# Substitutions in a minibinder against an Actinomadura monooxygenase

Target, antibiotic biosynthesis monooxygenase from Actinomadura: MFVVIVNMRVEPGKLDDFRGALTENAEATRREPGCLRFDVLQTTDDPCAFVLHEIYRDEHAFFHEHRSASHYPSWKAASAACVVPGTHQNTYCVPAELLAPGKQDHQGR

Starting binder, a helical protein of 70 residues: MDEELVKELNKKLDEFEKAIEEPNSVIRKRKIYKLFDEIDRLEFAVENRAIAVKYAEKLVALMQKEIDRQ

Here is the predicted structure of the unmutated complex.
């Protein structure tokens, strides 16, 4: 599993356009064979700040398959147009707690 | 300052284009993953939106070029 945490802040006047582009990207990305999870989160203290929690099968599924997907150029252009300069950051993670294949996480709901 | 970011963006895009020609697929992928991230980070720091979109489009075009030339 390869985890991508995306942080970004959006220009307030572009929020509606951004939400539209983000919804389309999330839906298309969830259809990628290498995408295991794609969560779109909005912060509670700033409605223009977003967190994307993305899980891919491996590094190749993100760095190659996702970034070369037919829907990615539109998302890249929309985010470039809407994001407040200096606020976009990707953080790459792997699971720090090893889970057995096919078992559910029993941490509370 | 966008001028300094644009100089660095152009340098990194040139490095990306040269990295496509690396014959070893493991080395090529490592270079491209790193260069994509560096260009992406620089582009998101650009204050002028039209310049940012221009470089975002250049980056995805190079990624498509790499896919087509494998």
């Amino acid at each position: 599993m390869f985890v991508v945490i995306v942080n970004m802040r959006v220009e307030p006047g572009k929020l509606d356009d951004f939400r539209g582009a983000l919804t389309e990207n999330a839906e298309a990305t969830r259809r990628e064979p290498g995408c295991l999870r794609f969560d779109v989160l909005q912060t509670t203290d700033d409605p223009c700040a977003f967190v994307l929690h993305e899980i891919y099968r491996d590094e190749h599924a993100f760095f190659h398959e996702h970034r070369s997907a037919s829907h990615y150029p539109s998302w890249k252009a929309a985010s470039a147009a809407c994001v407040v300069p200096g606020t976009h950051q990707n953080t790459y993670c792997v699971p720090a707690e090893l889970l057995a294949p096919g078992k559910q996480d029993h941490q509370g709901r | 300052m966008d001028e300094e970011l644009v100089k660095e963006l152009n340098k990194k895009l040139d490095e990306f284009e040269k990295a496509i020609e690396e014959p070893n697929s493991v080395i090529r992928k490592r270079k491209i993953y790193k260069l994509f991230d560096e260009i992406d980070r620089l582009e998101f720091a650009v204050e002028n939106r039209a310049i940012a979109v221009k470089y975002a489009e250049k980056l995805v075009a190079l990624m498509q070029k790499e896919i087509d030339r494998q």

The site combines a helical stretch of the target, from H60 to C82, with loop residues E11, K14, V83, P85, G86 and H88 and strand residue Y92. The binder meets it with helices 2 and 3. All structures and binding effects here are computational predictions, with no experimental measurement behind them.

Each candidate is compared with the parent, the best design up to that point. Residues belong to the binder unless marked as the target's.

## F44I+V46I

F44I+V46I sharply decreases predicted affinity. In helix 2, F44 rests against target S79, V83 and H88 and makes a backbone hydrogen bond with target G86. The candidate binds differently in the model: I44 meets only target K76, and loop position 46 loses its slight contact with target P85. Branched isoleucine may be a poor match for the ring's space.

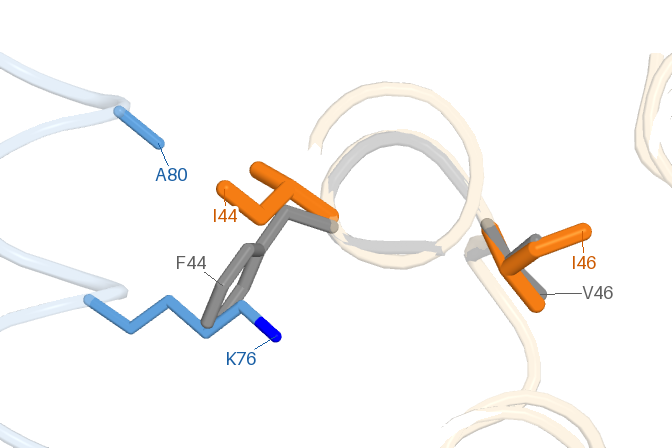
F44I+V46I near target K76 and A80, with the old binder overlaid on the new pose; old side chains are gray, new ones orange and target residues blue. Only one of the repeated predictions is pictured each time, with dashes for its possible hydrogen bonds; the text follows the consensus of the predictions, so the two can differ.

## F44N+A45T+V60W

The calculation strongly disfavors F44N+A45T+V60W and finds no reliable binding mode. Asparagine removes the nonpolar ring at 44, while threonine enlarges A45, which grazes target P85 and G86. In helix 3, tryptophan may be too large for the place V60 occupies against target Y72, P73 and K76.

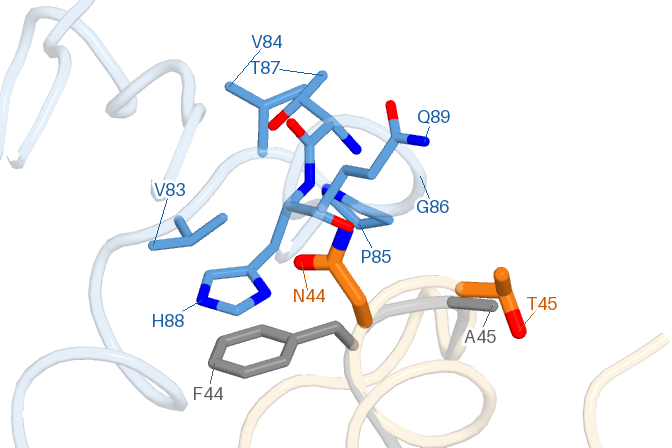
F44N+A45T superimposed on the parent's pose, beside target V83 to Q89.

## D37T+V53F

D37T+V53F is far less likely to bind, by the model, and its placement is uncertain. D37 in helix 2 forms a salt bridge with target R67 and a hydrogen bond with target Y92; neutral threonine cannot supply that charge. V53 in helix 3 lies against target A80 and A81, where phenylalanine could push the helices apart.

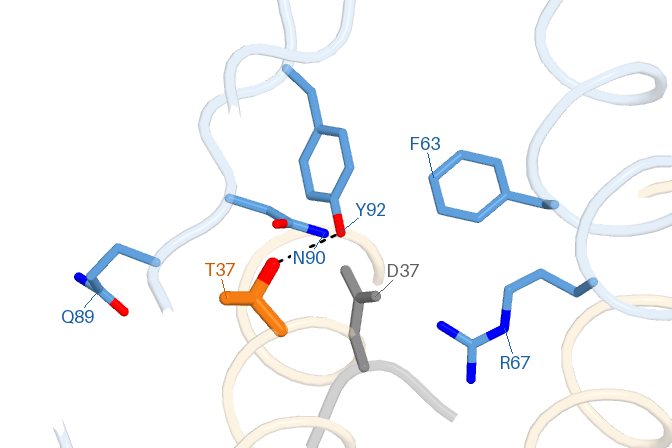
D37T with target F63, R67 and Y92.

## F36K+A45V+I67K

For F36K+A45V+I67K, predicted affinity is much lower, with no dependable complex. F36 in helix 2 contacts target R67 and Y72, so lysine trades a packing ring for a positive charge near an arginine. The other substitutions add bulk by the target's P85 loop and replace the nonpolar contact of I67, in helix 3, with target S68.

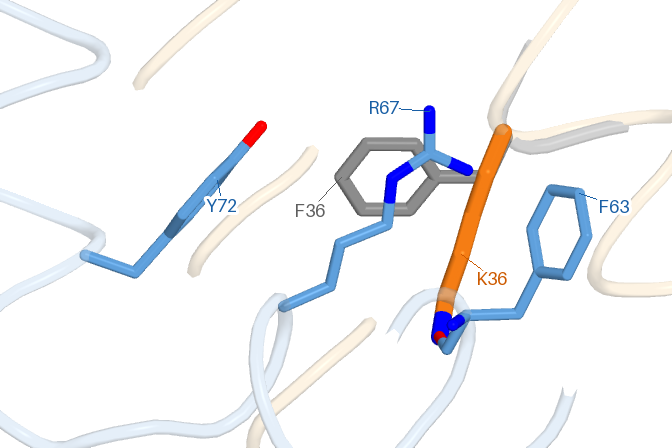
F36K overlaid on the parent's pose, with target F63, R67 and Y72.

## Y33F+F44L

Y33F+F44L is heavily disfavored by the calculation, which cannot place it with confidence. Y33 in helix 2 lies against target F63 and loses only its hydroxyl. Leucine keeps position 44 nonpolar but may reach target S79, V83 and H88 less well. Either change could be responsible.

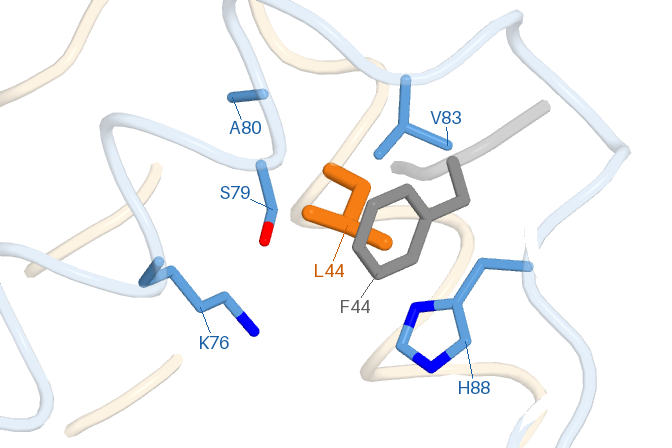
F44L among target K76, S79, A80, V83 and H88.

## D37G+A45L

With D37G+A45L, predicted affinity decreases steeply and no clear pose emerges. Glycine removes the side chain that engages target R67 and Y92, and it tends to destabilize helices. Leucine may also crowd target P85 and G86.

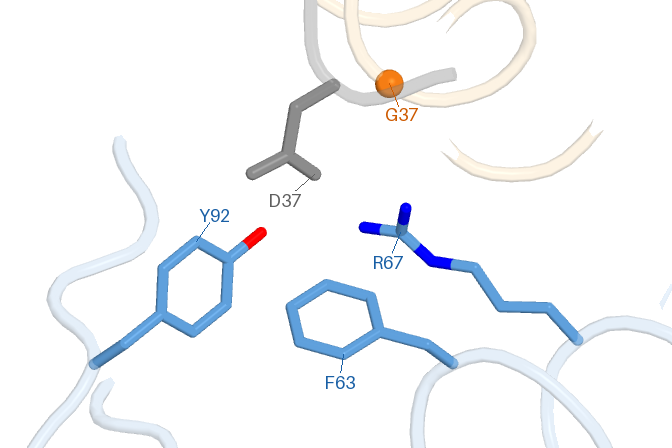
D37G beside target F63, R67 and Y92.

## R49Q+A56Y

The model makes R49Q+A56Y much less likely to bind and leaves its orientation unresolved. R49 in helix 3 contacts target A81 and forms a salt bridge with target E11, though it also lies near the like charge of target K14. Glutamine removes both charge interactions. Further along the helix, A56 sits against target K76, probably with little room for tyrosine.

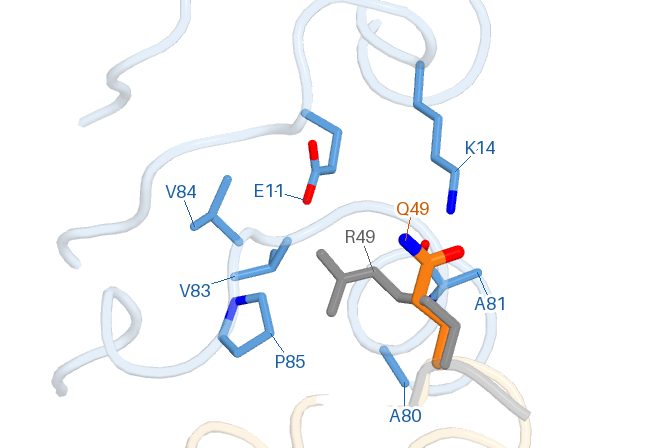
R49Q on the parent's pose, near target E11, K14, A80 and A81.

## Y33N+V60T

Y33N+V60T increases predicted affinity and becomes the parent. N33 still contacts target F63, and T60 retains the contacts of valine with target Y72, P73 and K76. Threonine has nearly valine's shape, and its hydroxyl may suit a partly exposed position. The unchanged partners do not explain the gain, and neither substitution can be credited alone.

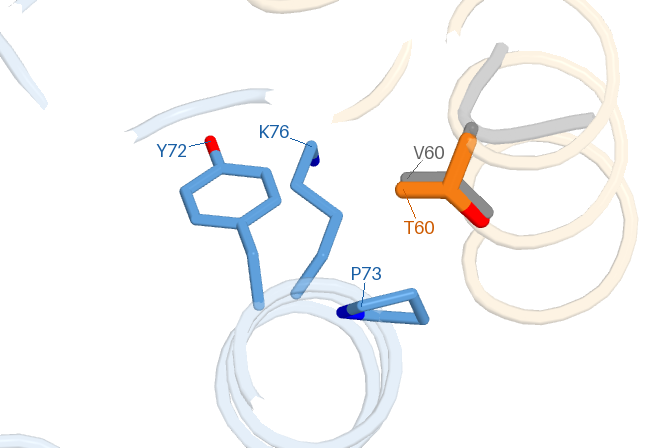
V60T against target Y72, P73 and K76.

## E47K+R49H

The calculation favors E47K+R49H, and both substitutions are carried forward. Loop position 47 keeps its contact with target P85 despite the charge reversal. In the current parent, R49 hydrogen-bonds to the backbone of target A80 and V83. H49 instead bonds to target E11 and the backbone of target A80 and A81, and A52 gains contact with target A80. The compact ring may let helix 3 settle closer.

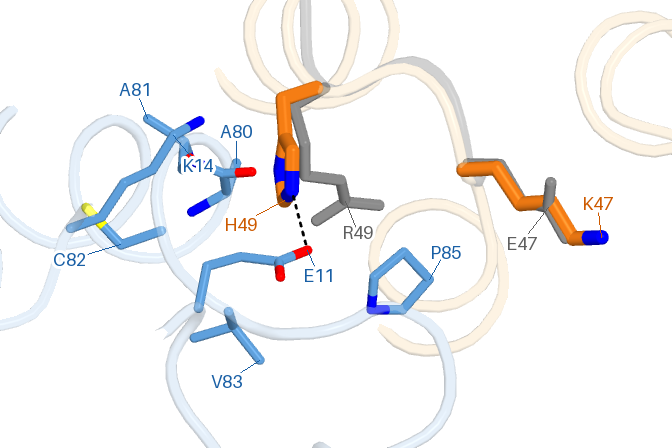
R49H and E47K with target E11, K14, A80, A81 and P85.

## K18A+E66Y+I67V

Predicted affinity is higher for K18A+E66Y+I67V, which becomes the parent. Position 18 in helix 1 has no consistent contact with the target before or after. In helix 3, Y66 only brushes target H64, as glutamate does, and V67 keeps the contact with target S68. These contacts offer no clear explanation for the improvement.

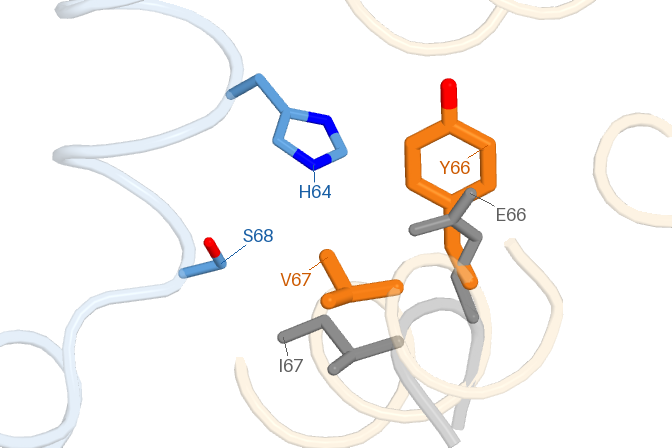
I67V and E66Y near target H64 and S68.

## F44Y+A56R+V67A

F44Y+A56R+V67A lowers predicted affinity greatly, leaving no trustworthy pose. Tyrosine adds a hydroxyl to the ring beside target V83 and H88, and alanine shortens the side chain that reaches target S68. Arginine at 56 brings bulk and like charge toward target K76, a plausible cause that is not tested alone.

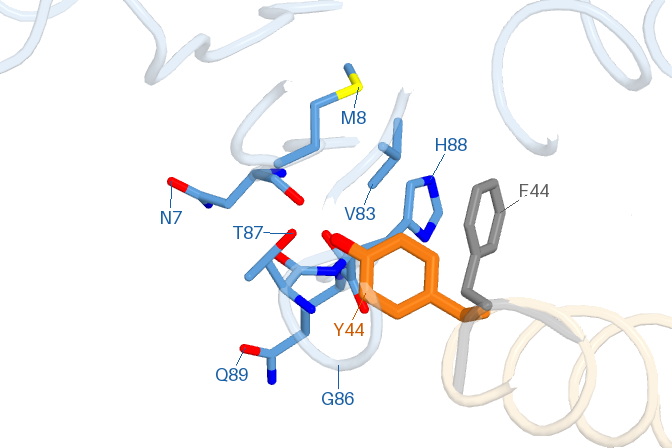
F44Y superimposed on the parent's pose, near target V83, G86 and H88.

## N33V+T60Y

By the model, N33V+T60Y is far less likely to bind, and no convincing complex forms. Valine replaces the amide next to target F63 with a branched, nonpolar group. Tyrosine at 60, like tryptophan earlier, may not fit against target Y72, P73 and K76, where valine and threonine both do.

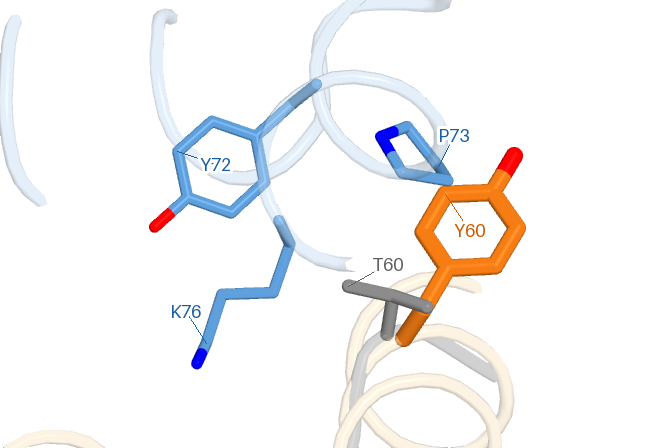
T60Y overlaid on the parent's pose, with target Y72, P73 and K76.

## K29I+A56K

K29I+A56K is strongly disfavored by the calculation, with its binding mode undetermined. Isoleucine cannot make the hydrogen bond from K29, in helix 2, to target H60. Lysine at 56 faces target K76. Because neutral tyrosine there also accompanies a large loss, size may matter as well as charge.

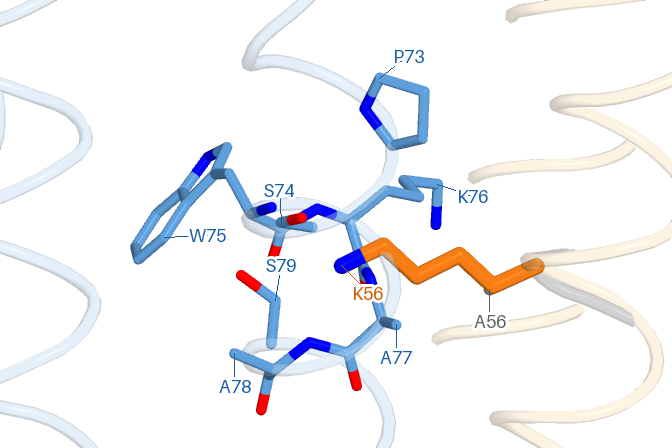
A56K on the parent's pose, beside target P73 to S79.

## N33V+D40E

N33V+D40E causes a large decrease in predicted affinity. V33 contacts target Y92 as well as F63. In helix 2, D40 forms a salt bridge with target K76, whereas the longer E40 pairs with target R67, touches target H88 and hydrogen-bonds to target N90.

The binder shifts. K29 gains a salt bridge with target E59, and F36 leaves target Y72 for target F62 and F63. D37 loses its bridge to target R67, and F44 its backbone bond to target G86. The new contacts apparently do not compensate for the original arrangement.

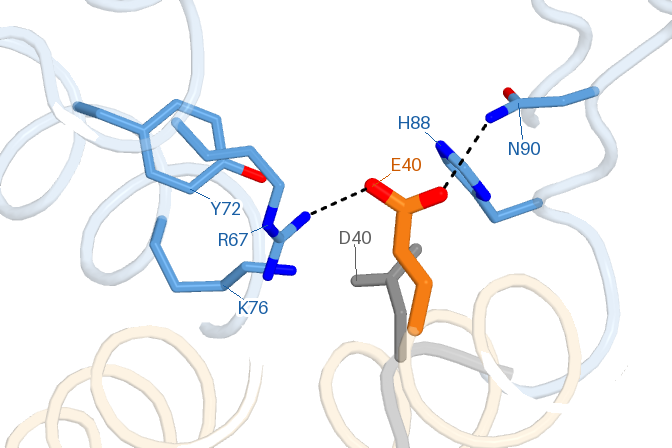
D40E with target R67, Y72, K76, H88 and N90.

## E43V+F44M

E43V+F44M leaves predicted affinity about the same, so the parent stays. In helix 2, V43 gives up the salt bridge of E43 with target K76 and only grazes target A80. M44 preserves the contacts of phenylalanine, including the backbone bond to target G86, and adds target A80. D40, H49 and V67 gain packing with target K76, P85 and H64, respectively. Long, flexible methionine may follow this surface better than leucine or isoleucine.

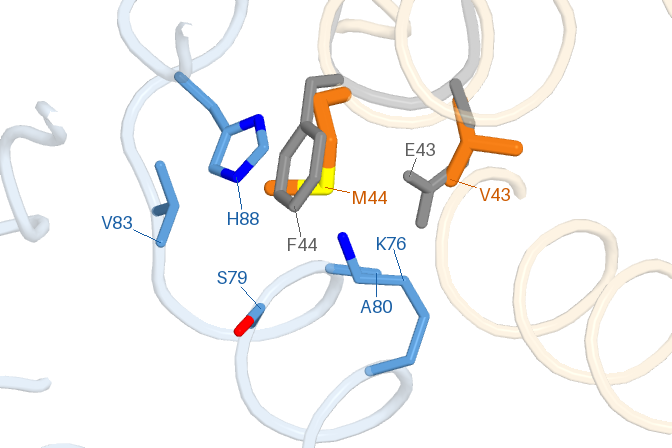
F44M and E43V among target K76, S79, A80, V83 and H88.

## K47R+V53F+L59F

Predicted affinity is far lower with K47R+V53F+L59F, and the model settles on no reliable pose. Arginine conserves the charge beside target P85, while phenylalanine enlarges L59, a helix 3 residue that skims target K76. V53F again accompanies a large loss, suggesting limited room against target A80 and A81.

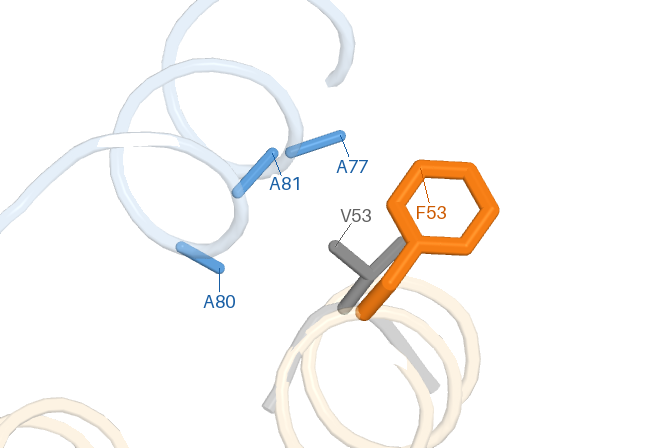
V53F superimposed on the parent's pose, facing target A77, A80 and A81.

## V26T+K34R+E43V

The calculation rates V26T+K34R+E43V about level with the parent, which is retained. Positions 26 and 34 in helix 2 have no lasting target contacts in either design. V43 again loses the salt bridge to target K76, while F44 gains contact with target K76 and A80. That bridge appears dispensable, perhaps because D40 pairs with the same lysine.

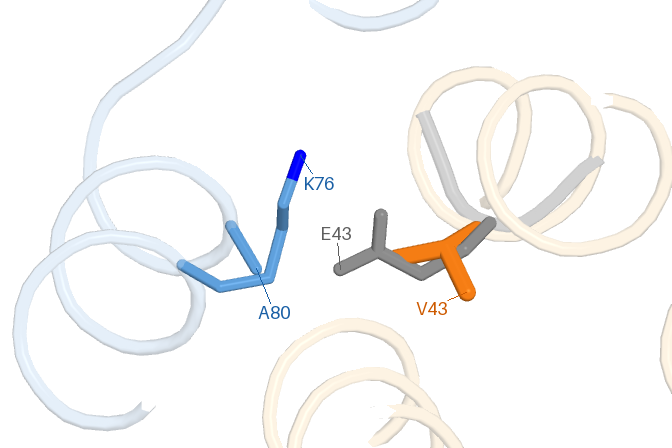
E43V beside target K76 and A80.

## E43Q+H49I

E43Q+H49I is much less likely to bind, by the model, and lacks a well-defined pose. Glutamine removes the charge facing target K76, but valine does so without evident cost. H49I is therefore the likelier cause, since its side chain cannot hydrogen-bond to target E11 or the backbone of target A80 and A81.

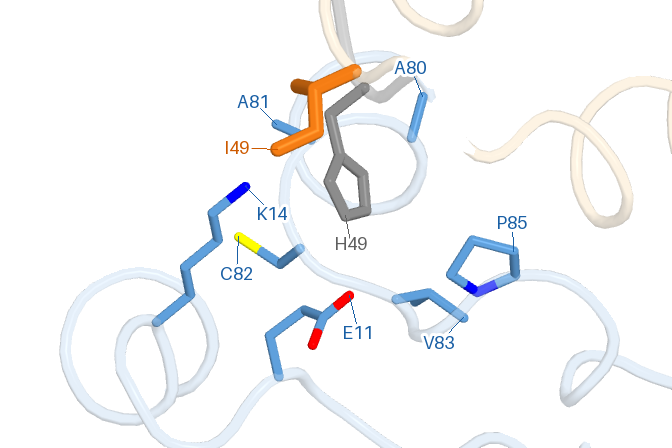
H49I overlaid on the parent's pose, near target E11, K14, A80 and A81.

## H49R+M63Q

H49R+M63Q decreases predicted affinity and is not adopted. R49 bonds to the backbone of target A80 and contacts target A81 and P85, but lacks histidine's hydrogen bonds to target E11 and A81. A52 also loses target A80, consistent with histidine allowing a closer fit. In helix 3, M63 lies against target R67 and S68; Q63 keeps the former, loses the latter and bonds to the backbone of target F63. V67 gains contact with target H64.

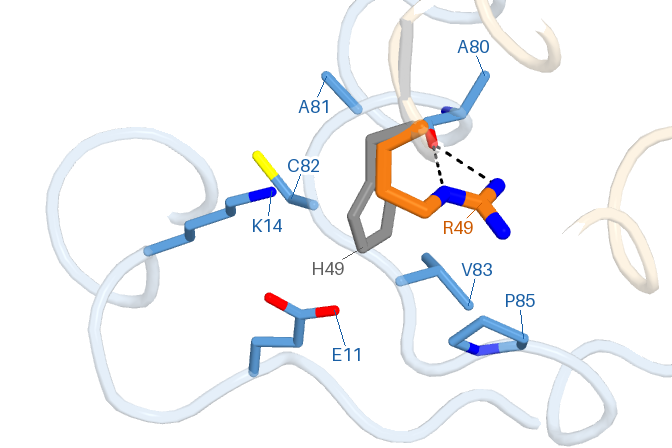
H49R with target E11, K14, A80, A81 and P85.

## Final design and interface preferences

The best design is the parent established by K18A+E66Y+I67V, which also carries Y33N+V60T and E47K+R49H. Its predicted affinity is far higher than that of the starting binder, and its interface is modelled with confidence.

Final binder: MDEELVKELNKKLDEFEAAIEEPNSVIRKRKINKLFDEIDRLEFAVKNHAIAVKYAEKLTALMQKYVDRQ

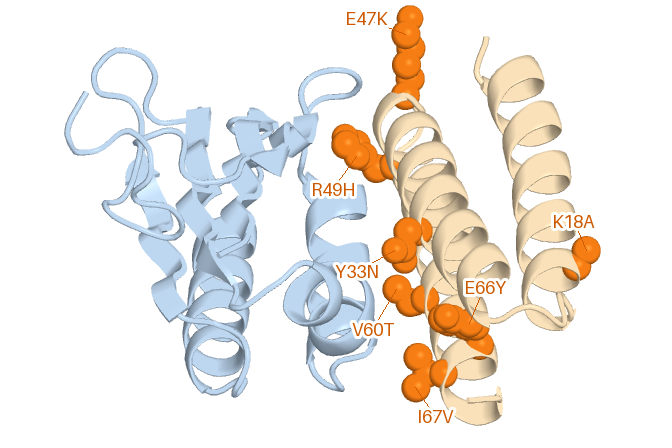
The final complex, with the target pale blue, the binder pale orange and side chains that differ from the start as orange spheres.

Because substitutions are made together, preferences at single positions are inferences. On helix 2, the predictions favor F36 against target R67 and Y72, aspartate at 37 for target R67 and Y92, and aspartate at 40 for target K76. Position 44 suits phenylalanine or methionine against target S79, V83 and H88, with its backbone bonded to target G86. K29 and N33 meet target H60 and F63, while the charge at 43 appears optional.

On helix 3, the predictions favor histidine at 49, bonded to target E11 and the backbone of target A80 and A81, with K47 in the preceding loop against target P85. The compact A52, V53, A56 and T60 follow the target helix from Y72 to A81, and nonpolar M63 and V67 lie against target S68.

The predictions argue against aromatic residues at 53 and 60, large or positive residues at 56, loss of the carboxylate at 37, and isoleucine at 49. Enlarging A45, lengthening D40 and placing valine at 33 also appear only in disfavored candidates.